Redesigning a nanobody against a bacterial PIN family protein

The target was a putative bacterial toxin-antitoxin system toxin component of the PIN family.

Target sequence: MKIFFDTNVVVSAIITRGFSFDVIKDSIYKHEVFYTAYLLKEVQKVLSTKFPVSDKTIKNAVSLLKKYFIEGKTSPTIDKICRDPDDNQILADAVANEIEILITADKDLLVFKKYKGITIILPKDYWKL

Starting nanobody, numbered sequentially along the chain: QVQLVESGGGLVQPGGSLRLSCVASGFTVSDYNMNWFRQAPGKEREFVAGVNAVTGKTYYADSVKGRFTVSRDDAKNTVYLQMNSLKPEDTGVYYCKRKDIYTSTKLWGQGTQVTVSS

Structure prediction before any mutation:
Amino acid sequence: MKIFFDTNVVVSAIITRGFSFDVIKDSIYKHEVFYTAYLLKEVQKVLSTKFPVSDKTIKNAVSLLKKYFIEGKTSPTIDKICRDPDDNQILADAVANEIEILITADKDLLVFKKYKGITIILPKDYWKL
Amino acid sequence: QVQLVESGGGLVQPGGSLRLSCVASGFTVSDYNMNWFRQAPGKEREFVAGVNAVTGKTYYADSVKGRFTVSRDDAKNTVYLQMNSLKPEDTGVYYCKRKDIYTSTKLWGQGTQVTVSS
Repeated sequence: MKIFFDTNVVVSAIITRGFSFDVIKDSIYKHEVFYTAYLLKEVQKVLSTKFPVSDKTIKNAVSLLKKYFIEGKTSPTIDKICRDPDDNQILADAVANEIEILITADKDLLVFKKYKGITIILPKDYWKL
Repeated sequence: QVQLVESGGGLVQPGGSLRLSCVASGFTVSDYNMNWFRQAPGKEREFVAGVNAVTGKTYYADSVKGRFTVSRDDAKNTVYLQMNSLKPEDTGVYYCKRKDIYTSTKLWGQGTQVTVSS
């Protein structure tokens, strides 16, 4: 299945090595997991502004994402999605790459359950796939 | 204390202009997705415009595109909404919203009233 992780899940996996890490580790073994240039930039911004992690740690994390994830395209426009109060670039990228499963902790995205053929789930619901 | 304070609302004729301000305290606006929403009486809040924390790009609802401009002044820790060519359907309470790019938690301001009437 084509899987895309929201920034909150990726960052949680990097900083805690806990539940989100186990989900991502299993998903790269069993599925096609994508990243985009925007996702990497958002992950780096969160790590550098909200956590006491070194530039080296951030570079290593980005390098690992690029090694194990498949490069997707960043959507050139999010005009339609920005009209929705829950709009963001991550959802636009998921649509542009024909993602089947978006895994997120963002309640605003989760309320949709399905959006343009994308099933939106919590990390804990990954194991039900 | 973490808060958002909107100002600059008022009564204006159709075709007029207003500039709204959203002053932030207790956090840096460039670290967050900053949005403007509005709510007309008896309706749900709707997205108007926003500034992305990562790219600095601005985004607009179709109904305001080309008439409204959102901007961010990092030195003043303030987000602006320039509203031109105002229409009666732009009437409502305008809210500034902060969205955390990691936790997805939201902070709302108190709102400022905009009334477009002949």

All structures were predicted, and each outcome came from comparing computed interfaces rather than from measurement.

Round 1 paired Thr55→Ile in the binder's CDR2 loop with Lys99→Asn in CDR3. Thr55 had rested against target Tyr38, and Lys99 had formed a salt bridge with target Asp106. Modelled with the target, the variant was seemingly a much weaker binder than the starting design. It could not be placed reliably. Losing the positive charge was a plausible cause, though neither mutation was tested alone.

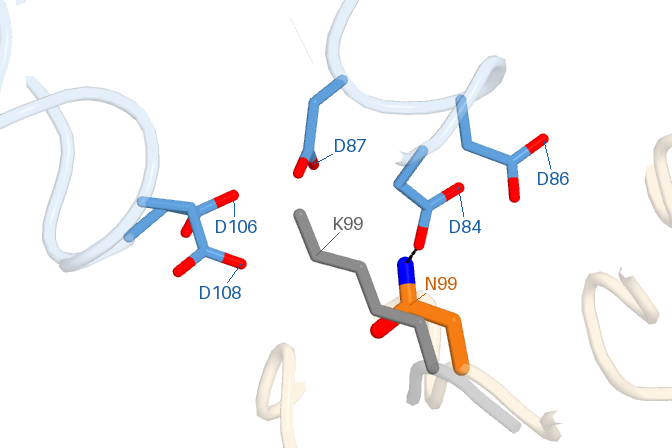
Lys99→Asn (old side chain gray, new orange) with target Asp84, Asp86, Asp87, Asp106 and Asp108 (blue). In every panel, a dashed line is a polar contact in that particular model; the text counts only contacts that most of the models share.

Round 2 made Asp100→Gln in CDR3, where the aspartate had been salt-bridged to target Lys50. With this mutation built in, the target was predicted to find the nanobody a far looser partner. No dependable binding geometry emerged. Glutamine can hydrogen-bond but is neutral, suggesting that the negative charge mattered.

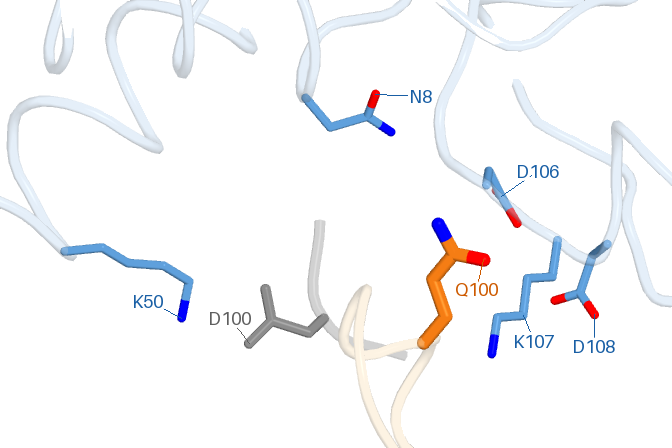
Asp100→Gln, overlaid on the earlier pose, near target Asn8, Lys50 and Asp106.

Round 3 combined Tyr32→Ala in CDR1 with Lys99→Gln, replacing a hydrogen-bond partner of target Lys50 and the salt-bridge partner of target Asp106. Carrying both, the binder formed a much weaker predicted interaction than the starting design. Its position was uncertain. Neutralizing Lys99 was again a suspect, but removing the tyrosine ring may have contributed.

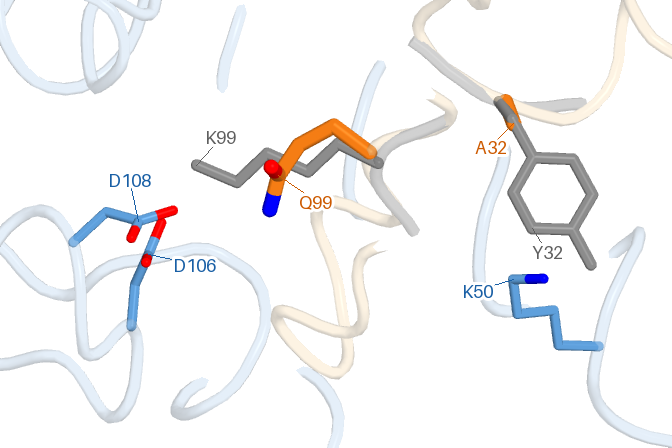
Tyr32→Ala and Lys99→Gln, overlaid on the earlier pose, with target Lys50, Asp106 and Asp108.

Round 4 tried Ile101→Trp in CDR3, where isoleucine had lain against target Lys45 and Val46. In the modelled complex, this variant appeared to bind far more weakly. Its contacts could not be trusted, but tryptophan was probably too bulky for a site pressed against a helix.

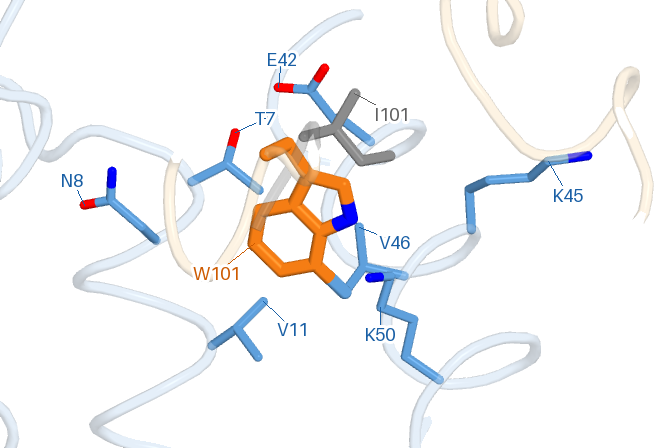
Ile101→Trp with target Glu42, Lys45 and Val46.

Round 5 introduced Asn52→Phe in CDR2, replacing a hydrogen-bond partner of target Tyr38. The target was expected to hold this nanobody much more loosely. Phe52 instead touched target Ile78 and Gln89, and binder Tyr59 reached target Pro85. The new packing apparently could not replace a small polar residue's hydrogen bond.

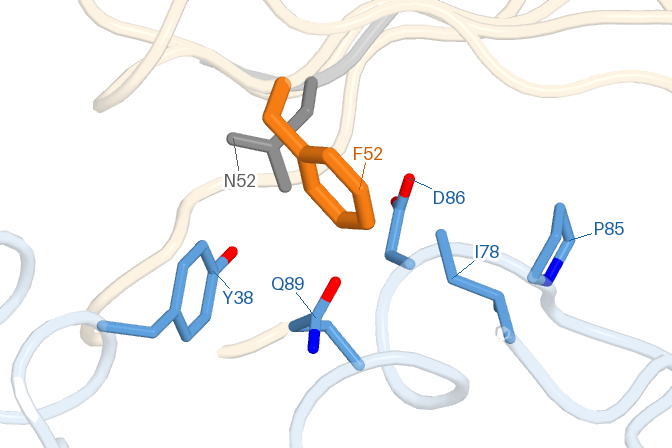
Asn52→Phe with target Tyr38, Ile78, Pro85 and Gln89.

Round 6 made Tyr102→Leu in CDR3, whose tyrosine had nestled among target Asn8, Val11, Val46 and Phe51. With leucine, the computed interaction was weaker than the starting design's. Leu102 kept the hydrophobic neighbours but lost Asn8, while binder Ile101 shifted from target Lys45 to Thr7. The smaller side chain probably filled this patch less fully.

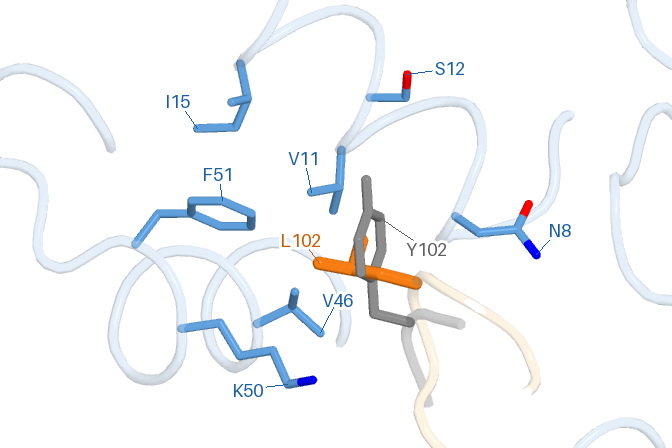
Tyr102→Leu with target Asn8, Val11, Val46 and Phe51.

Round 7 joined Asp31→His in CDR1 with Ile101→Leu. Asp31 had touched target Thr49, and Ile101 target Lys45 and Val46. Modelled in complex, the variant was seemingly a stronger binder, and it became the best design so far. His31 stayed on Thr49, while Leu101 added target Glu42 to the earlier contacts. Leucine's shape may have suited the helix better, although either mutation could have supplied the gain.

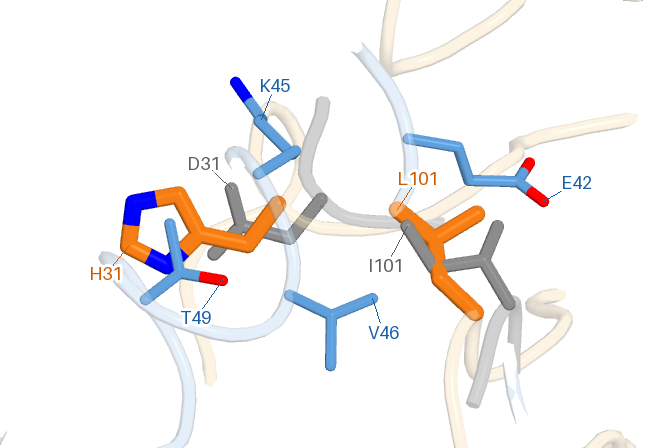
Asp31→His and Ile101→Leu with target Glu42, Lys45, Val46 and Thr49.

Round 8 brought Ser104→Gly and Lys106→Ile into CDR3. The serine had hydrogen-bonded to target Asp106, and the lysine had paired with target Asp108. The target was predicted to find this a looser partner than the round 7 design. Gly104 made no lasting contact, and Ile106 only grazed Asp108. Binder Lys99 gained a bridge to Asp108, but binder Glu44 lost its bridge to target Arg83. The net loss of polar contacts was the likely cost.

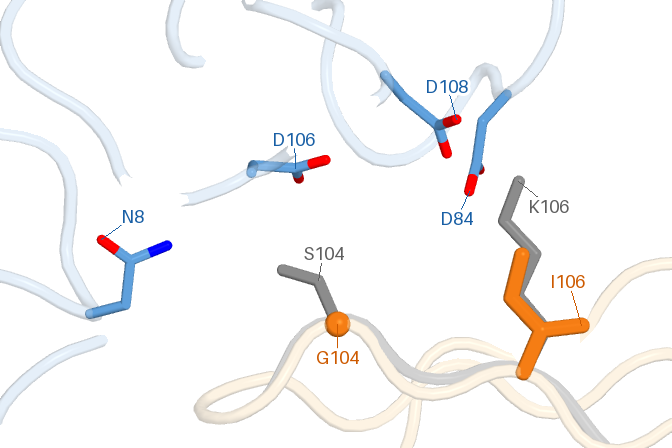
Ser104→Gly and Lys106→Ile with target Asp106 and Asp108.

Round 9 combined Asp100→Leu and Leu101→Asn. Asp100 had paired with target Lys50, and Leu101 had leaned on target Glu42, Lys45 and Val46. Carrying these mutations, the binder formed a far weaker predicted interaction than the best design so far. No reliable arrangement was found. Removing a charge and making its hydrophobic neighbour polar could each have hurt.

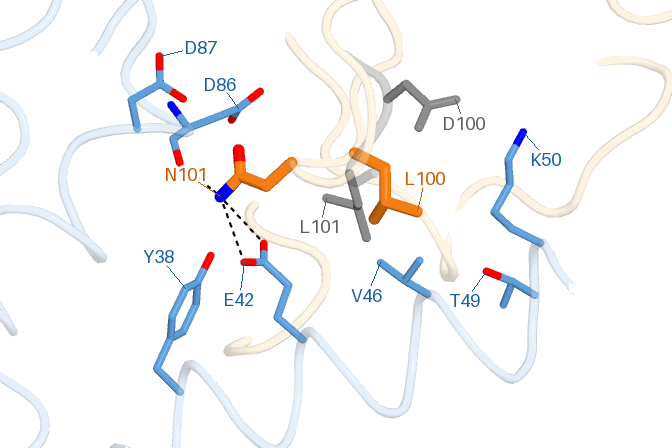
Asp100→Leu and Leu101→Asn with target Glu42, Val46 and Lys50.

Round 10 tested Ser104→Arg, at the serine hydrogen-bonded to target Asp106. The modelled variant appeared to bind more strongly, and the mutation was kept. Arg104 formed salt bridges with target Asp6, Glu42, Asp87 and Asp106. Binder Lys99 also gained a bridge to target Asp108, and binder Ala53 a backbone hydrogen bond to target Lys45. The long, positive side chain seemed to exploit an acidic cluster largely beyond serine's reach.

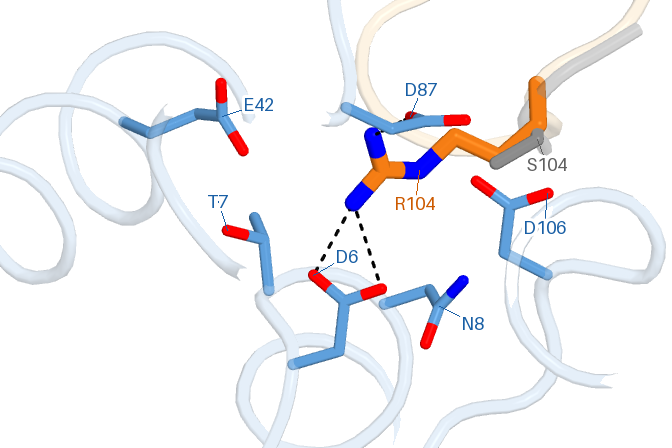
Ser104→Arg with target Asp6, Glu42, Asp87 and Asp106.

Round 11 paired Val54→Asp in CDR2 with Leu101→His. Valine had touched target Tyr38, Lys41 and Glu42, and leucine target Glu42, Lys45 and Val46. With both changed, the target was expected to find the nanobody a much looser partner. The binding geometry was unresolved. Hydrophobic packing probably suffered, and Asp54 may have repelled target Glu42.

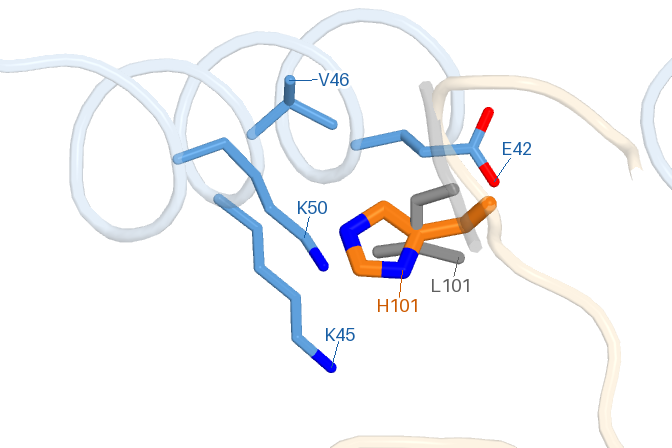
Leu101→His with target Glu42, Lys45, Val46 and Lys50.

Round 12 made Tyr32→Asp in CDR1, where the tyrosine by then only brushed target Lys50. Carrying aspartate, the binder formed a stronger computed interaction than the round 10 design and succeeded it as the best design so far. Asp32 made a salt bridge with Lys50. This apparently outweighed losing binder Ala53's hydrogen bond to target Lys45 and binder Arg104's bridge to target Asp87.

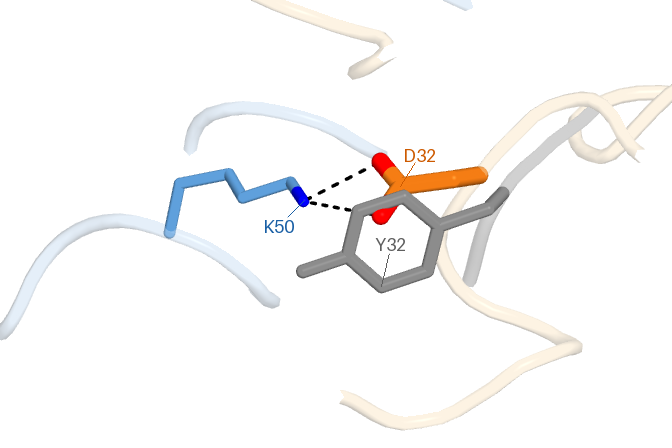
Tyr32→Asp with target Lys50.

Round 13 combined Tyr102→Leu with Arg104→Lys. Tyrosine had contacted target Asn8, Val11, Val46 and Phe51, while arginine had bridged target Asp6, Glu42 and Asp106. In the model, the variant was seemingly a weaker binder. Leu102 kept the same neighbours, but Lys104 bridged only Glu42, merely touching Asp106. Lysine's compact charged tip probably spanned the cluster less well, though leucine had already been unfavorable alone.

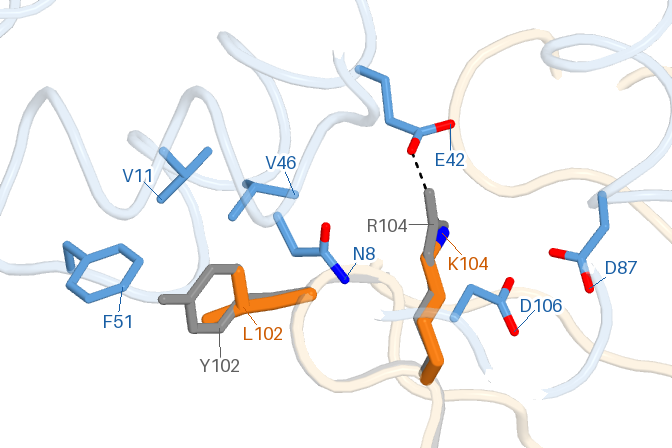
Tyr102→Leu and Arg104→Lys with target Val11, Glu42, Phe51 and Asp106.

Round 14 introduced Val54→Ser and Leu101→Tyr. Valine had sat against target Tyr38, Lys41 and Glu42, and leucine against target Glu42, Lys45 and Val46. The target was predicted to hold this variant far more loosely. Ser54 touched Glu42 and Lys45, Tyr101 kept leucine's neighbours and hydrogen-bonded to Glu42, and binder Arg104 regained target Asp87. Packing on Tyr38 and Lys41 was reduced, but the contacts did not readily explain so large a drop.

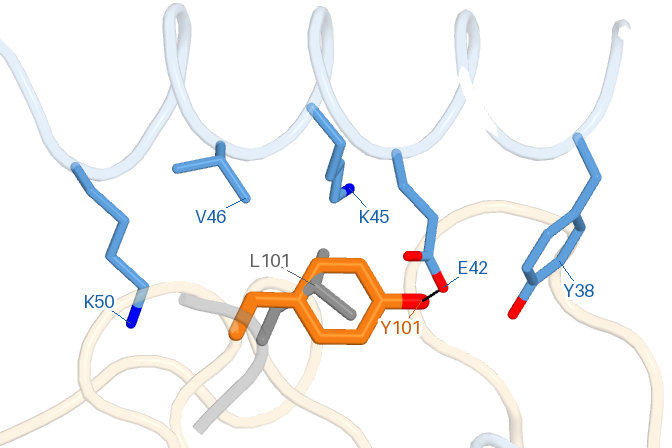
Leu101→Tyr with target Glu42, Lys45 and Val46.

Round 15 tried Tyr102→Ile, at the ring lying among target Asn8, Val11, Val46 and Phe51. With isoleucine, the predicted interaction was weaker than that of the best design so far. Ile102 lost Phe51 and retained the rest. As with leucine, a smaller aliphatic group seemed a poor substitute for the aromatic ring.

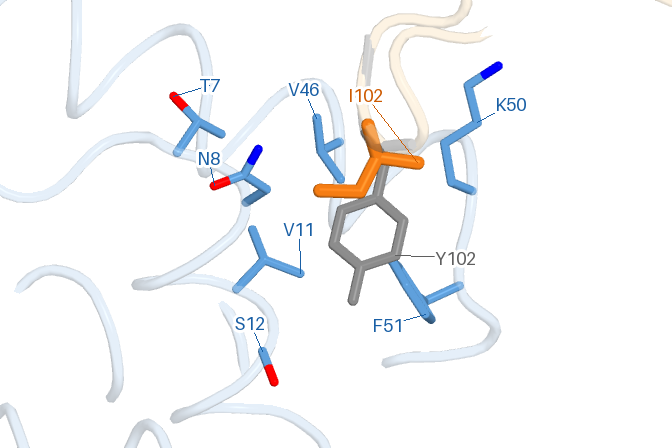
Tyr102→Ile with target Asn8, Val11, Val46 and Phe51.

Round 16 paired Asn52→Trp in CDR2 with Lys97→Asn in CDR3. Asn52 had hydrogen-bonded to target Tyr38, and Lys97 had bridged target Asp84 and Asp86. Modelled with the target, the variant appeared to bind more weakly. Trp52 settled against target Pro85, Asn97 found no stable partner, and binder Ser30 lost its backbone hydrogen bond to target Lys45. Either mutation's loss of polar contacts could have been responsible.

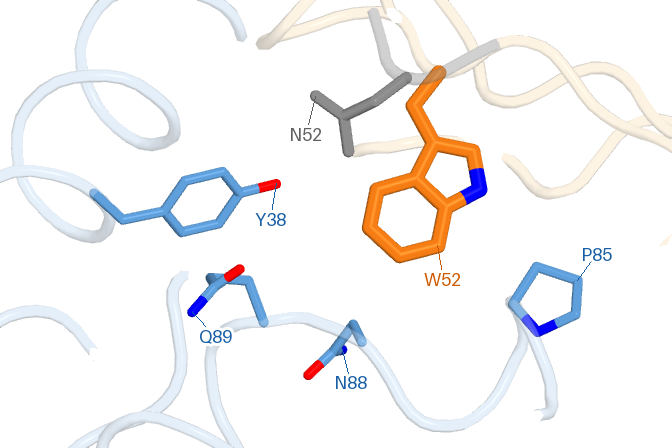
Asn52→Trp with target Tyr38, Pro85, Asn88 and Gln89.

The overall best was the round 12 design, carrying Asp31→His, Tyr32→Asp, Ile101→Leu and Ser104→Arg. It was predicted to bind far better than the start, with a confidently modelled interface.

Final sequence: QVQLVESGGGLVQPGGSLRLSCVASGFTVSHDNMNWFRQAPGKEREFVAGVNAVTGKTYYADSVKGRFTVSRDDAKNTVYLQMNSLKPEDTGVYYCKRKDLYTRTKLWGQGTQVTVSS

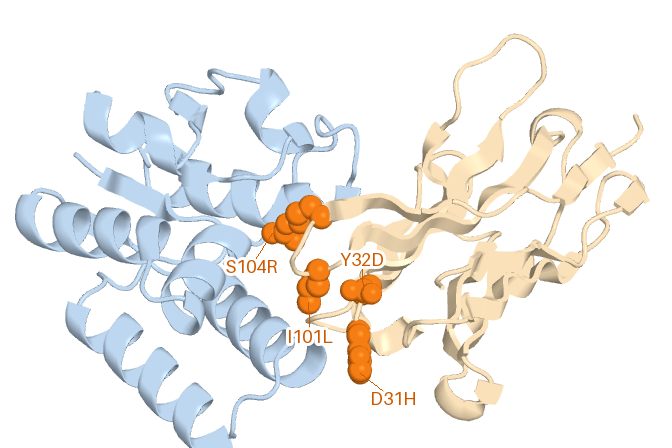
The whole final complex, with the target pale blue, the binder pale orange and the mutated side chains as orange spheres.

For this target, the predictions favored matched charges around a hydrophobic centre. The target's acidic surface suited positive binder residues: arginine at 104 facing Asp6, Glu42 and Asp106, and probably lysines at 97, 99 and 106 facing Asp84, Asp86, Asp87, Asp106 and Asp108, although those lysines were only changed alongside other residues. Target Lys50 suited aspartates at binder positions 32 and 100.

In the centre, the models preferred a medium aliphatic residue such as leucine at binder position 101, against the target helix bearing Val46, and tyrosine at 102, against target Val11 and Phe51. Near target Tyr38, they favored the binder's small polar Asn52 and, less certainly, Val54. They argued against bulky aromatics at 52 or 101, smaller aliphatic residues at 102 and neutralizing the salt-bridging residues, and, on the evidence of paired mutations, against polar replacements at 54 or 101.